Side chains and predicted binding in a 90-residue minibinder

The target, a dinitrogenase iron-molybdenum cofactor biosynthesis protein from Euryarchaeota (possibly one domain of it): MRIGIPVMDKNGYESIIGQHFGRVPYFAIVDMEKKDISFIDNTSEHFGGMGKPPELLRSNDVEIMLCSALGPKAIQLFESYGIEIFVGASGTVRNTMEQWKNGNLREATDANACKEHRH

The starting binder: GRRVDLAFRAKRDPERNRYRLQLEVNGEVIAEASVPADPKHLERIRRQVEQFAERVERELKNQGFRPLIRIARRRLRRLRRRLIALNKLN

Predicted starting complex, target first:
């Protein structure tokens, strides 16, 4: 299980969470099985290039993203790539991992399918 | 149209070394269960998450949320995988 976290720096578990996944310089990648942390560049920020951070995370085998907030269109996009989203993260990667492990982050989802199907 | 807010929660109870599982629909808890947070009980975790999944499906059907069952199944499979991974690392 690999977890992606938008971050402002590359300082291991003390890396600071970024507020906007599309505007952060890096994603921290936490591998729960190997018990390590690594970083990838967020290529979408600097070049407007792919505009698909979920594809970048998926190509790194990321199944879960932990972030501070995410808009409805972005939630739908990540879900279409099979990436779970948890919101309410703050502080460092370390703090965010503890919040998530304890169930203190809220799962974000597009759960309105039955009510959106009118007619 | 009206939106349905479906939320799964897995809250750690460190005093009892368990996770409390809840399904909320529009802020109301409609199903809940408790599973171990201990790597020695992975078989029990699998069984109890499956029992929780069956309760979730019954409650969604009974309350008229049958179209949400496919979404709920996907999220419950993810939840089970998450709980197993968390317990293997402790």
């Amino acid at each position: 299980m690999r977890i992606g976290i938008p971050v402002m720096d590359k300082n291991g578990y003390e890396s600071i969470i970024g507020q906007h996944f599309g505007r952060v310089p890096y994603f921290a990648i936490v591998d729960m099985e190997k018990k390590d942390i690594s970083f990838i560049d967020n290529t979408s920020e600097h070049f407007g290039g792919m505009g698909k951070p979920p594809e970048l995370l998926r190509s790194n085998d990321v199944e879960i993203m932990l972030c501070s907030a995410l808009g409805p269109k972005a939630i739908q996009l990540f879900e279409s790539y099979g990436i779970e989203i948890f919101v309410g993260a703050s502080g460092t990667v370390r703090n965010t991992m503890e919040q998530w492990k304890n169930g203190n982050l809220r799962e974000a989802t597009d759960a309105n399918a039955c009510k959106e199907h009118r007619h | 149209g009206r939106r349905v807010d479906l939320a799964f929660r897995a809250k750690r109870d460190p005093e009892r070394n368990r996770y409390r599982l809840q399904l909320e629909v529009n802020g109301e808890v409609i199903a809940e269960a408790s599973v171990p947070a201990d790597p020695k009980h992975l078989e029990r975790i699998r069984r109890q998450v499956e029992q929780f999944a069956e309760r979730v499906e019954r409650e969604l059907k009974n309350q008229g949320f049958r179209p949400l069952i496919r979404i709920a199944r996907r999220r419950l499979r993810r939840l089970r995988r998450r709980l197993i991974a968390l317990n293997k690392l402790n």

The site mixes charged and nonpolar surfaces. On the binder's second helix, Arg75, Arg78, Arg81 and Arg82 form salt bridges with target Glu107, Glu79, Glu63 and Glu84, respectively. The end of that helix rests against target Met1, Met32, Lys35, Trp100 and Lys101. On the binder's first strand, Arg12 hydrogen-bonds to target Asn102, backbone to backbone.

All structures and binding effects here are computed, not measured. Substitutions are always in the binder, and each variant is built on and compared with the reference, the best design so far.

Q: How is recognition of the target affected by changing alanine 10 to serine, lysine 11 to histidine and arginine 75 to isoleucine?

A: Predicted recognition suffers greatly, and the starting binder remains the reference. In it, Ala10 grazes target Asn102 and Gly103, Lys11 hydrogen-bonds to target Asn104, and Arg75 pairs with target Glu107. The variant cannot be placed reliably. Isoleucine cannot form a salt bridge, a plausible cause, but the strand substitutions may also contribute.

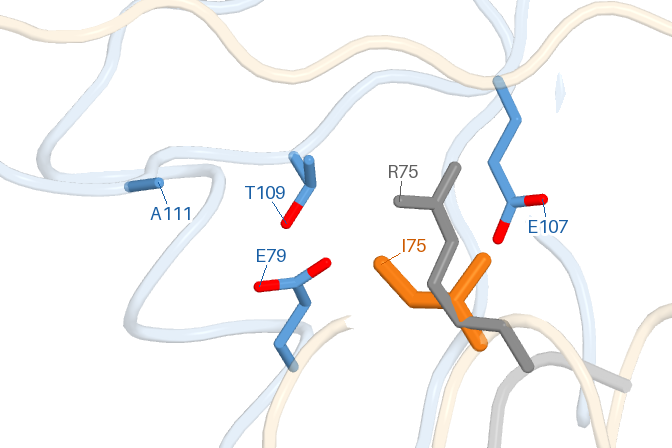
Arginine 75 to isoleucine, with the old side chain gray, the new one orange, and target Glu79, Glu107, Thr109 and Ala111 blue. Here and below, any dashes link polar atoms that lie close in one sampled model; the text goes by what most predictions agree on, which may be fewer bonds.

Q: Would leucine 86 to isoleucine strengthen the binder's grip?

A: Yes, it strengthens predicted binding, and this variant becomes the reference. Both side chains, near the end of the second helix, lie against target Trp100 and Lys101, while binder Arg75 loses its contact with target Thr109. Isoleucine branches closer to the backbone and may fit this surface better, though the contacts alone do not explain the gain.

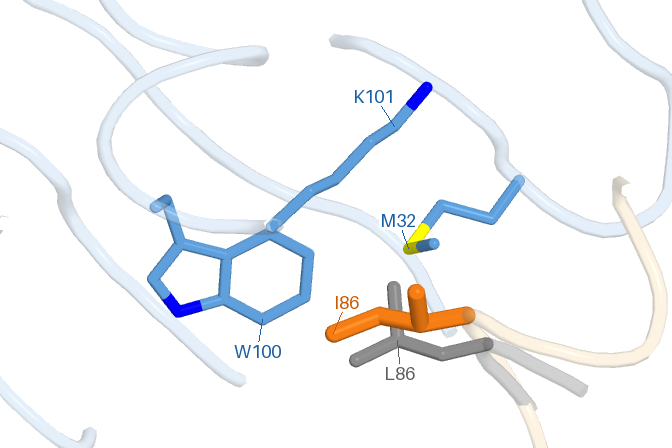
Leucine 86 to isoleucine, with target Met32, Trp100 and Lys101.

Q: Would a variant with aspartate 5 to glutamate, leucine 68 to serine and arginine 81 to glutamine bind more weakly than the reference, or more strongly?

A: Far more weakly, by prediction, so it is dropped. In the reference, loop residue Asp5 brushes target Asn112, Leu68 has no steady partner, and Arg81 only skims target Met1 and Glu63. No convincing complex emerges for the variant. Losing positive charge near target Glu63 may matter, but such light contacts hardly explain so large a loss.

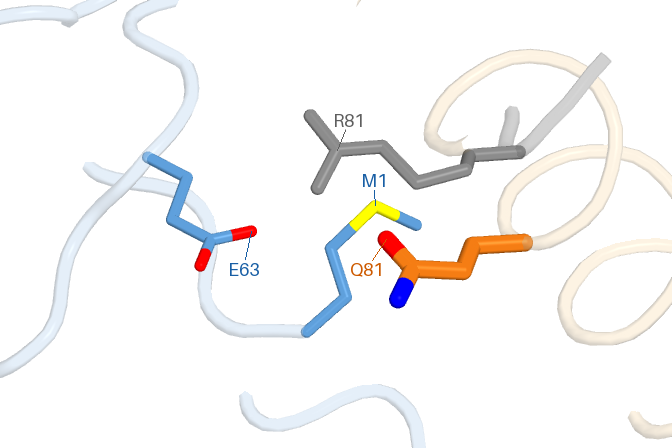
Arginine 81 to glutamine, with target Met1 and Glu63.

Q: Can you explain what arginine 2 to methionine and alanine 85 to proline do to binding?

A: They severely impair modelled binding and are not kept. Binder Arg2 has no lasting target contact, whereas Ala85 sits against target Met1. The variant has no dependable bound arrangement. Proline lacks the backbone hydrogen that a helix uses and may distort this stretch, although its effect is not isolated.

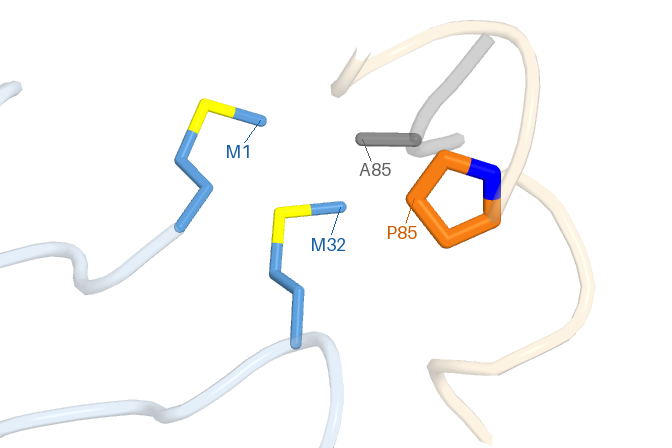
Alanine 85 to proline, with target Met1 and Met32.

Q: Could leucine 68 to tyrosine and arginine 81 to serine give a tighter hold?

A: No, a looser hold is predicted, and the reference stands. Binder position 68 finds no steady partner with either side chain. Ser81 still brushes target Met1 but no longer reaches target Glu63, suggesting that a long, positive side chain is useful there. Tyrosine could carry its own cost.

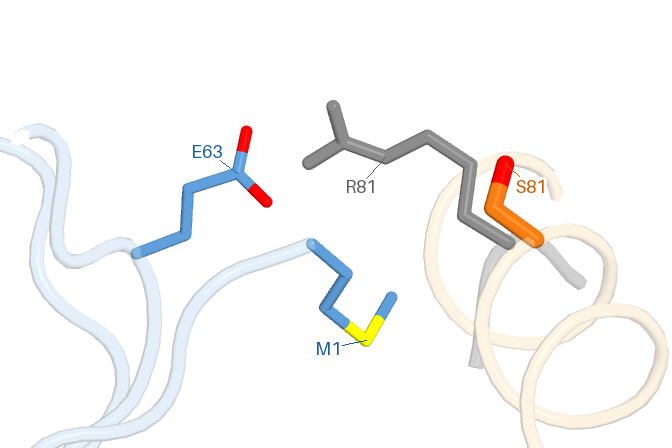
Arginine 81 to serine, with target Met1 and Glu63.

Q: What happens to recognition with glycine 1 to alanine, arginine 82 to valine and isoleucine 86 to leucine?

A: Computed recognition suffers badly, and the variant is discarded, with no credible placement on the target. In the reference, Gly1 merely grazes target Arg118, and Ile86 meets target Trp100 and Lys101. Binder Arg82 lies across target Ile64, Phe86 and Trp100 while pairing with target Glu84. Valine has neither that reach nor that charge, making it a likely, though unproven, contributor.

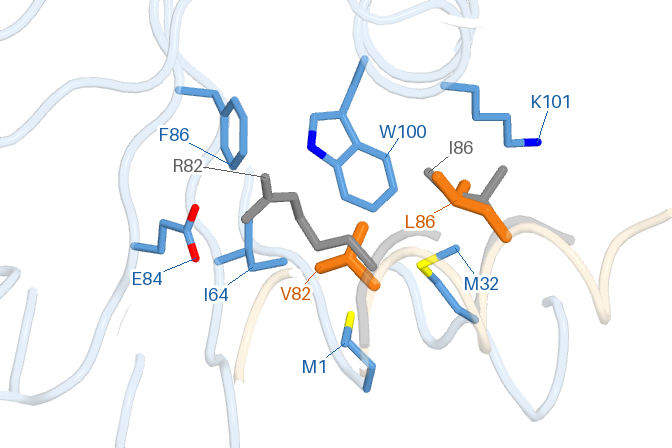
Arginine 82 to valine and isoleucine 86 to leucine, with target residues including Ile64, Glu84, Phe86, Trp100 and Lys101.

Q: Would alanine 7 to glutamine and leucine 89 to serine strengthen the grip?

A: Yes, modelled binding strengthens, and both enter the reference. On the first strand, Gln7 reaches target Arg106, where alanine has no steady contact. At the helix end, Ser89 trades leucine's packing against target Met32 and Lys35 for a hydrogen bond to target Lys101. Either polar side chain may supply the gain, which comes despite binder Arg9 approaching the similarly charged target Arg106.

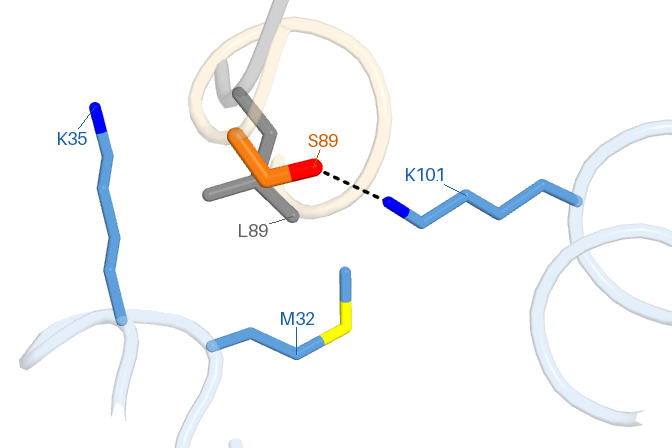
Leucine 89 to serine, with target Met32, Lys35 and Lys101.

Q: Would valine 4 to proline, asparagine 26 to aspartate and lysine 61 to glutamate make binding weaker or stronger?

A: Probably neither; the predictions are roughly equal, and the reference stays. In the binder's loops, Pro4 newly grazes target Ala111 and Asp26 gains a salt bridge to target Lys115. Position 61, on the first helix, remains out of contact. The added contacts bring no net benefit, perhaps because water competes for such polar groups.

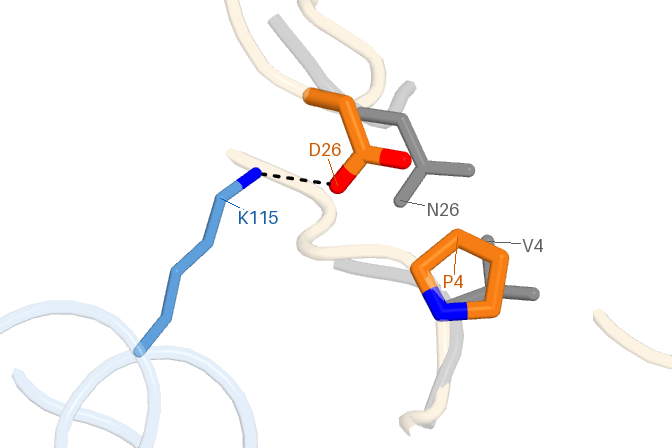
Valine 4 to proline and asparagine 26 to aspartate, with target Lys115.

Q: What does valine 4 to proline do to binding by itself?

A: It leaves predicted binding essentially unchanged and is not adopted. Proline again brushes target Ala111, where valine has no steady contact. This loop seems to tolerate a stiffer backbone without profiting from it.

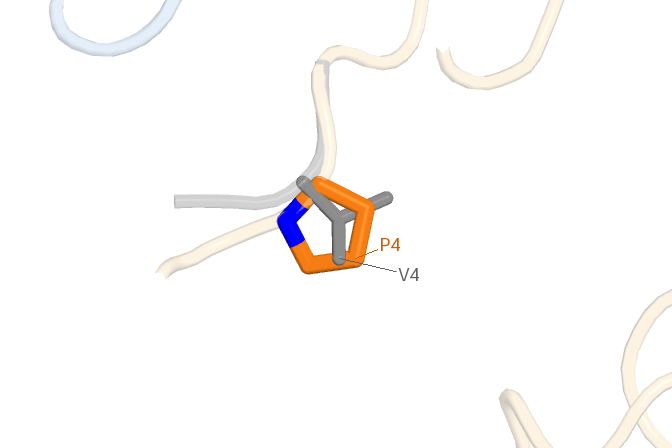
Valine 4 to proline, with no target residue close enough to draw.

Q: Could arginine 55 to aspartate tighten the hold?

A: No, the computed hold is much looser, so arginine stays. Arg55, on the first helix, has no steady target contact, while Asp55 lightly touches target Arg106. The binder shifts: its Arg44 pairs with target Glu98 but nears the positive target Lys101, and its Lys11 and Arg12 lose their hydrogen bonds to target Asn104 and Asn102. Reversing a charge outside the interface may thus favor a poorer placement.

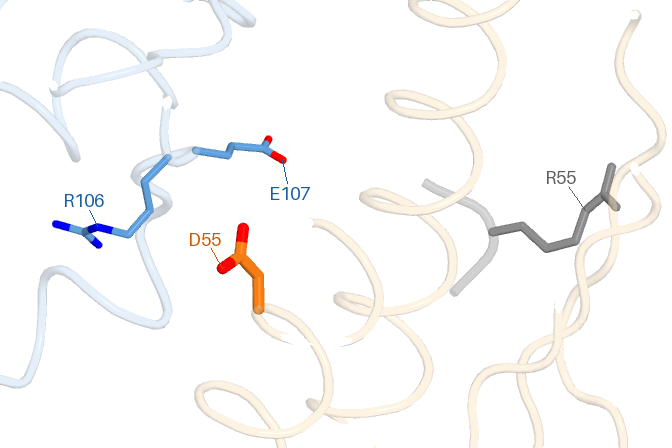
Arginine 55 to aspartate, with target Arg106 and Glu107 and the old binder overlaid on the new pose.

Q: Could you help me understand how phenylalanine 65 to tyrosine affects recognition?

A: Predicted recognition looks essentially the same, and the reference is retained. Neither ring at this second-helix position engages the target steadily, so the added hydroxyl presumably has little to offer.

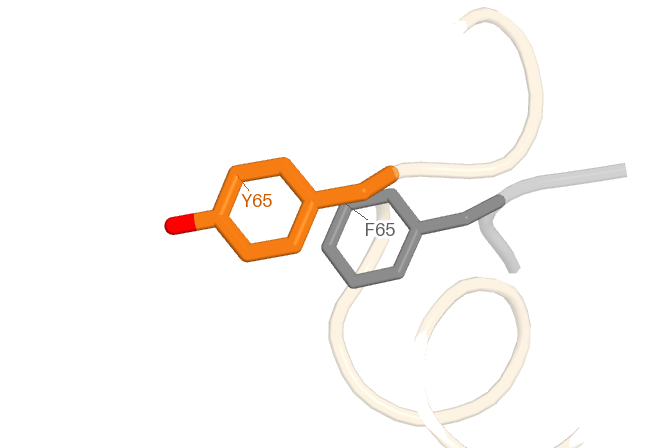
Phenylalanine 65 to tyrosine, with no target residue near enough to show.

Q: Would isoleucine 86 to leucine, alone, strengthen the grip?

A: No, it weakens the predicted grip, and isoleucine remains. Leucine still rests on target Trp100 and Lys101, and polar contacts even appear elsewhere, including a salt bridge from binder Arg78 to target Glu79. The swap favors isoleucine in both directions, which suggests that shape matters here more than those extra contacts.

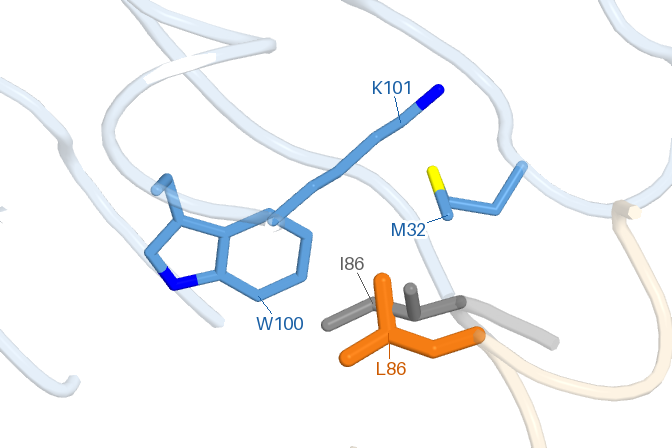
Isoleucine 86 to leucine, with target Met32, Trp100 and Lys101.

Q: Would the aspartate 5 to asparagine variant bind more weakly than the reference, or more strongly?

A: About equally, by prediction, so aspartate is kept. Binder Asp5 only skims target Arg106 and Asn112, and asparagine makes no lasting contact. The negative charge appears to contribute little in this reference.

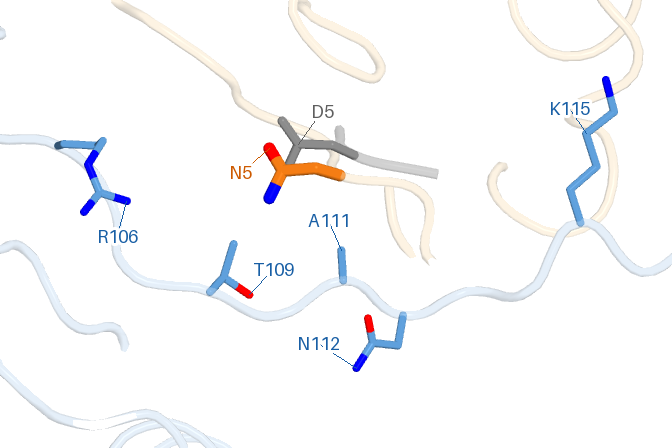
Aspartate 5 to asparagine, with target residues including Arg106 and Asn112.

Q: Can you explain what arginine 75 to aspartate, arginine 78 to glutamate and arginine 81 to tyrosine do to binding?

A: They greatly impair computed binding and are rejected. In the reference, Arg75 and Arg81 pair with target Glu107 and Glu63, and Arg78 leans on target Glu84. The variant yields no trustworthy complex. Acidic side chains would probably be repelled by these glutamates, though each substitution's share is unknown.

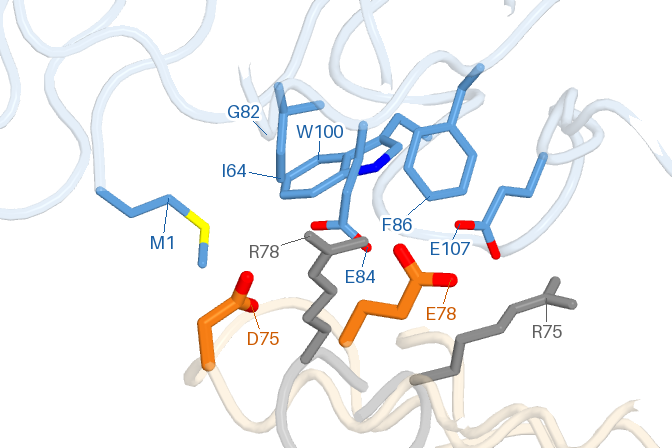
Arginine 75 to aspartate and arginine 78 to glutamate, overlaid on the earlier design's pose, with target residues including Glu84 and Glu107.

Q: Could arginine 78 to proline give a tighter hold?

A: No, the expected hold is looser, and arginine is retained. Proline still touches target Glu84, and binder Arg2 and Arg3 gain contacts with target Glu116 and Ala113. The cost may come from straining the second helix, removing positive charge beside an acidic surface, or both.

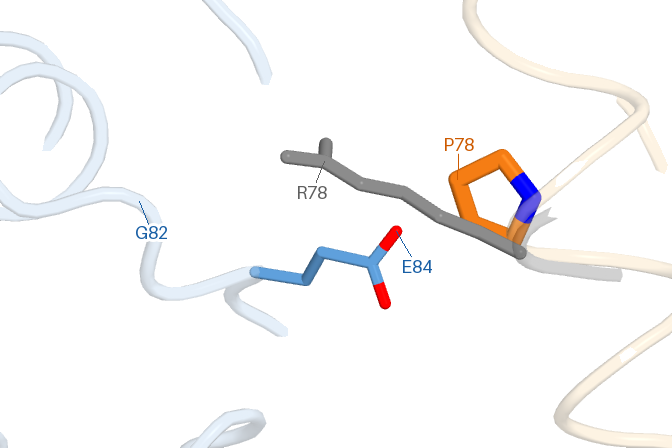
Arginine 78 to proline, with target Gly82 and Glu84.

Q: How do arginine 3 to lysine, valine 35 to alanine and arginine 80 to glutamine affect recognition?

A: Predicted recognition improves, and all three are carried forward. Binder Lys3 gives up arginine's salt bridge to target Asp110 and just grazes target Cys114. Binder positions 35, on the third strand, and 80, on the second helix, have no steady target contact before or after. Binder Gln7 gains a hydrogen bond to the backbone of target Glu107, while binder Tyr19 loses its bond to the backbone of target Lys101. These exchanges do not clearly explain the gain or single out a substitution.

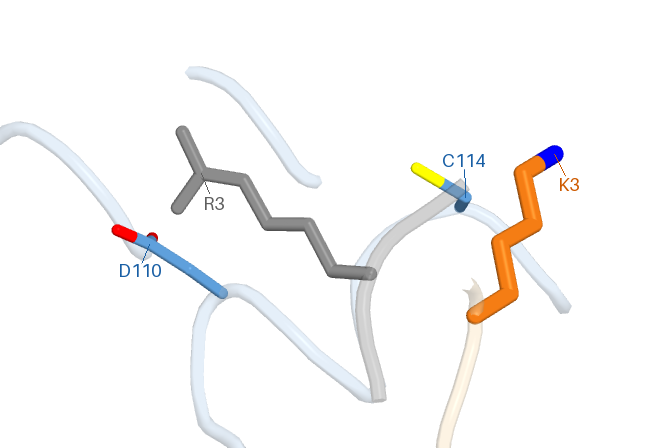
Arginine 3 to lysine, with target Asp110 and Cys114.

The best design carries Lys3, Gln7, Ala35, Gln80, Ile86 and Ser89. Its interface is modelled with confidence, and its predicted binding is far better than the starting binder's.

Its sequence: GRKVDLQFRAKRDPERNRYRLQLEVNGEVIAEASAPADPKHLERIRRQVEQFAERVERELKNQGFRPLIRIARRRLRRLQRRLIAINKSN

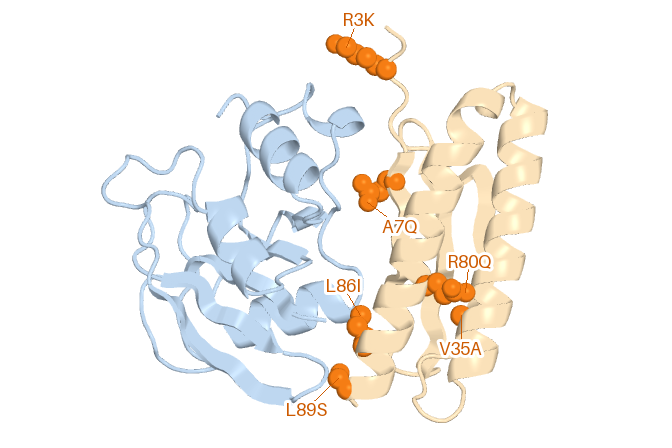
The final complex, with the target pale blue, the binder pale orange and side chains that differ from the start as orange spheres.

The predictions favor a binder whose second helix presents long, positive side chains: Arg75 toward target Glu107, Arg78 and Arg82 toward target Glu84, and Arg81 toward target Glu63. Binder Arg82 also covers target Ile64, Phe86 and Trp100. Most of the evidence for these arginines comes from combined substitutions. The clearest single preference is isoleucine over leucine at binder position 86, against target Trp100 and Lys101, beside the small binder Ala85 on target Met1.

Polar contacts complete the favored interface. Binder Arg12 pairs its backbone with target Asn102, while Gln7 and Ser89, favored as a pair, meet target Arg106 and Glu107 and target Lys35, respectively, in the final model. The predictions argue against proline in the contacting helix, against acidic or neutral replacements for its target-facing arginines, and against aspartate at binder position 55. An extra salt bridge at the edge of the site does not by itself ensure better predicted binding.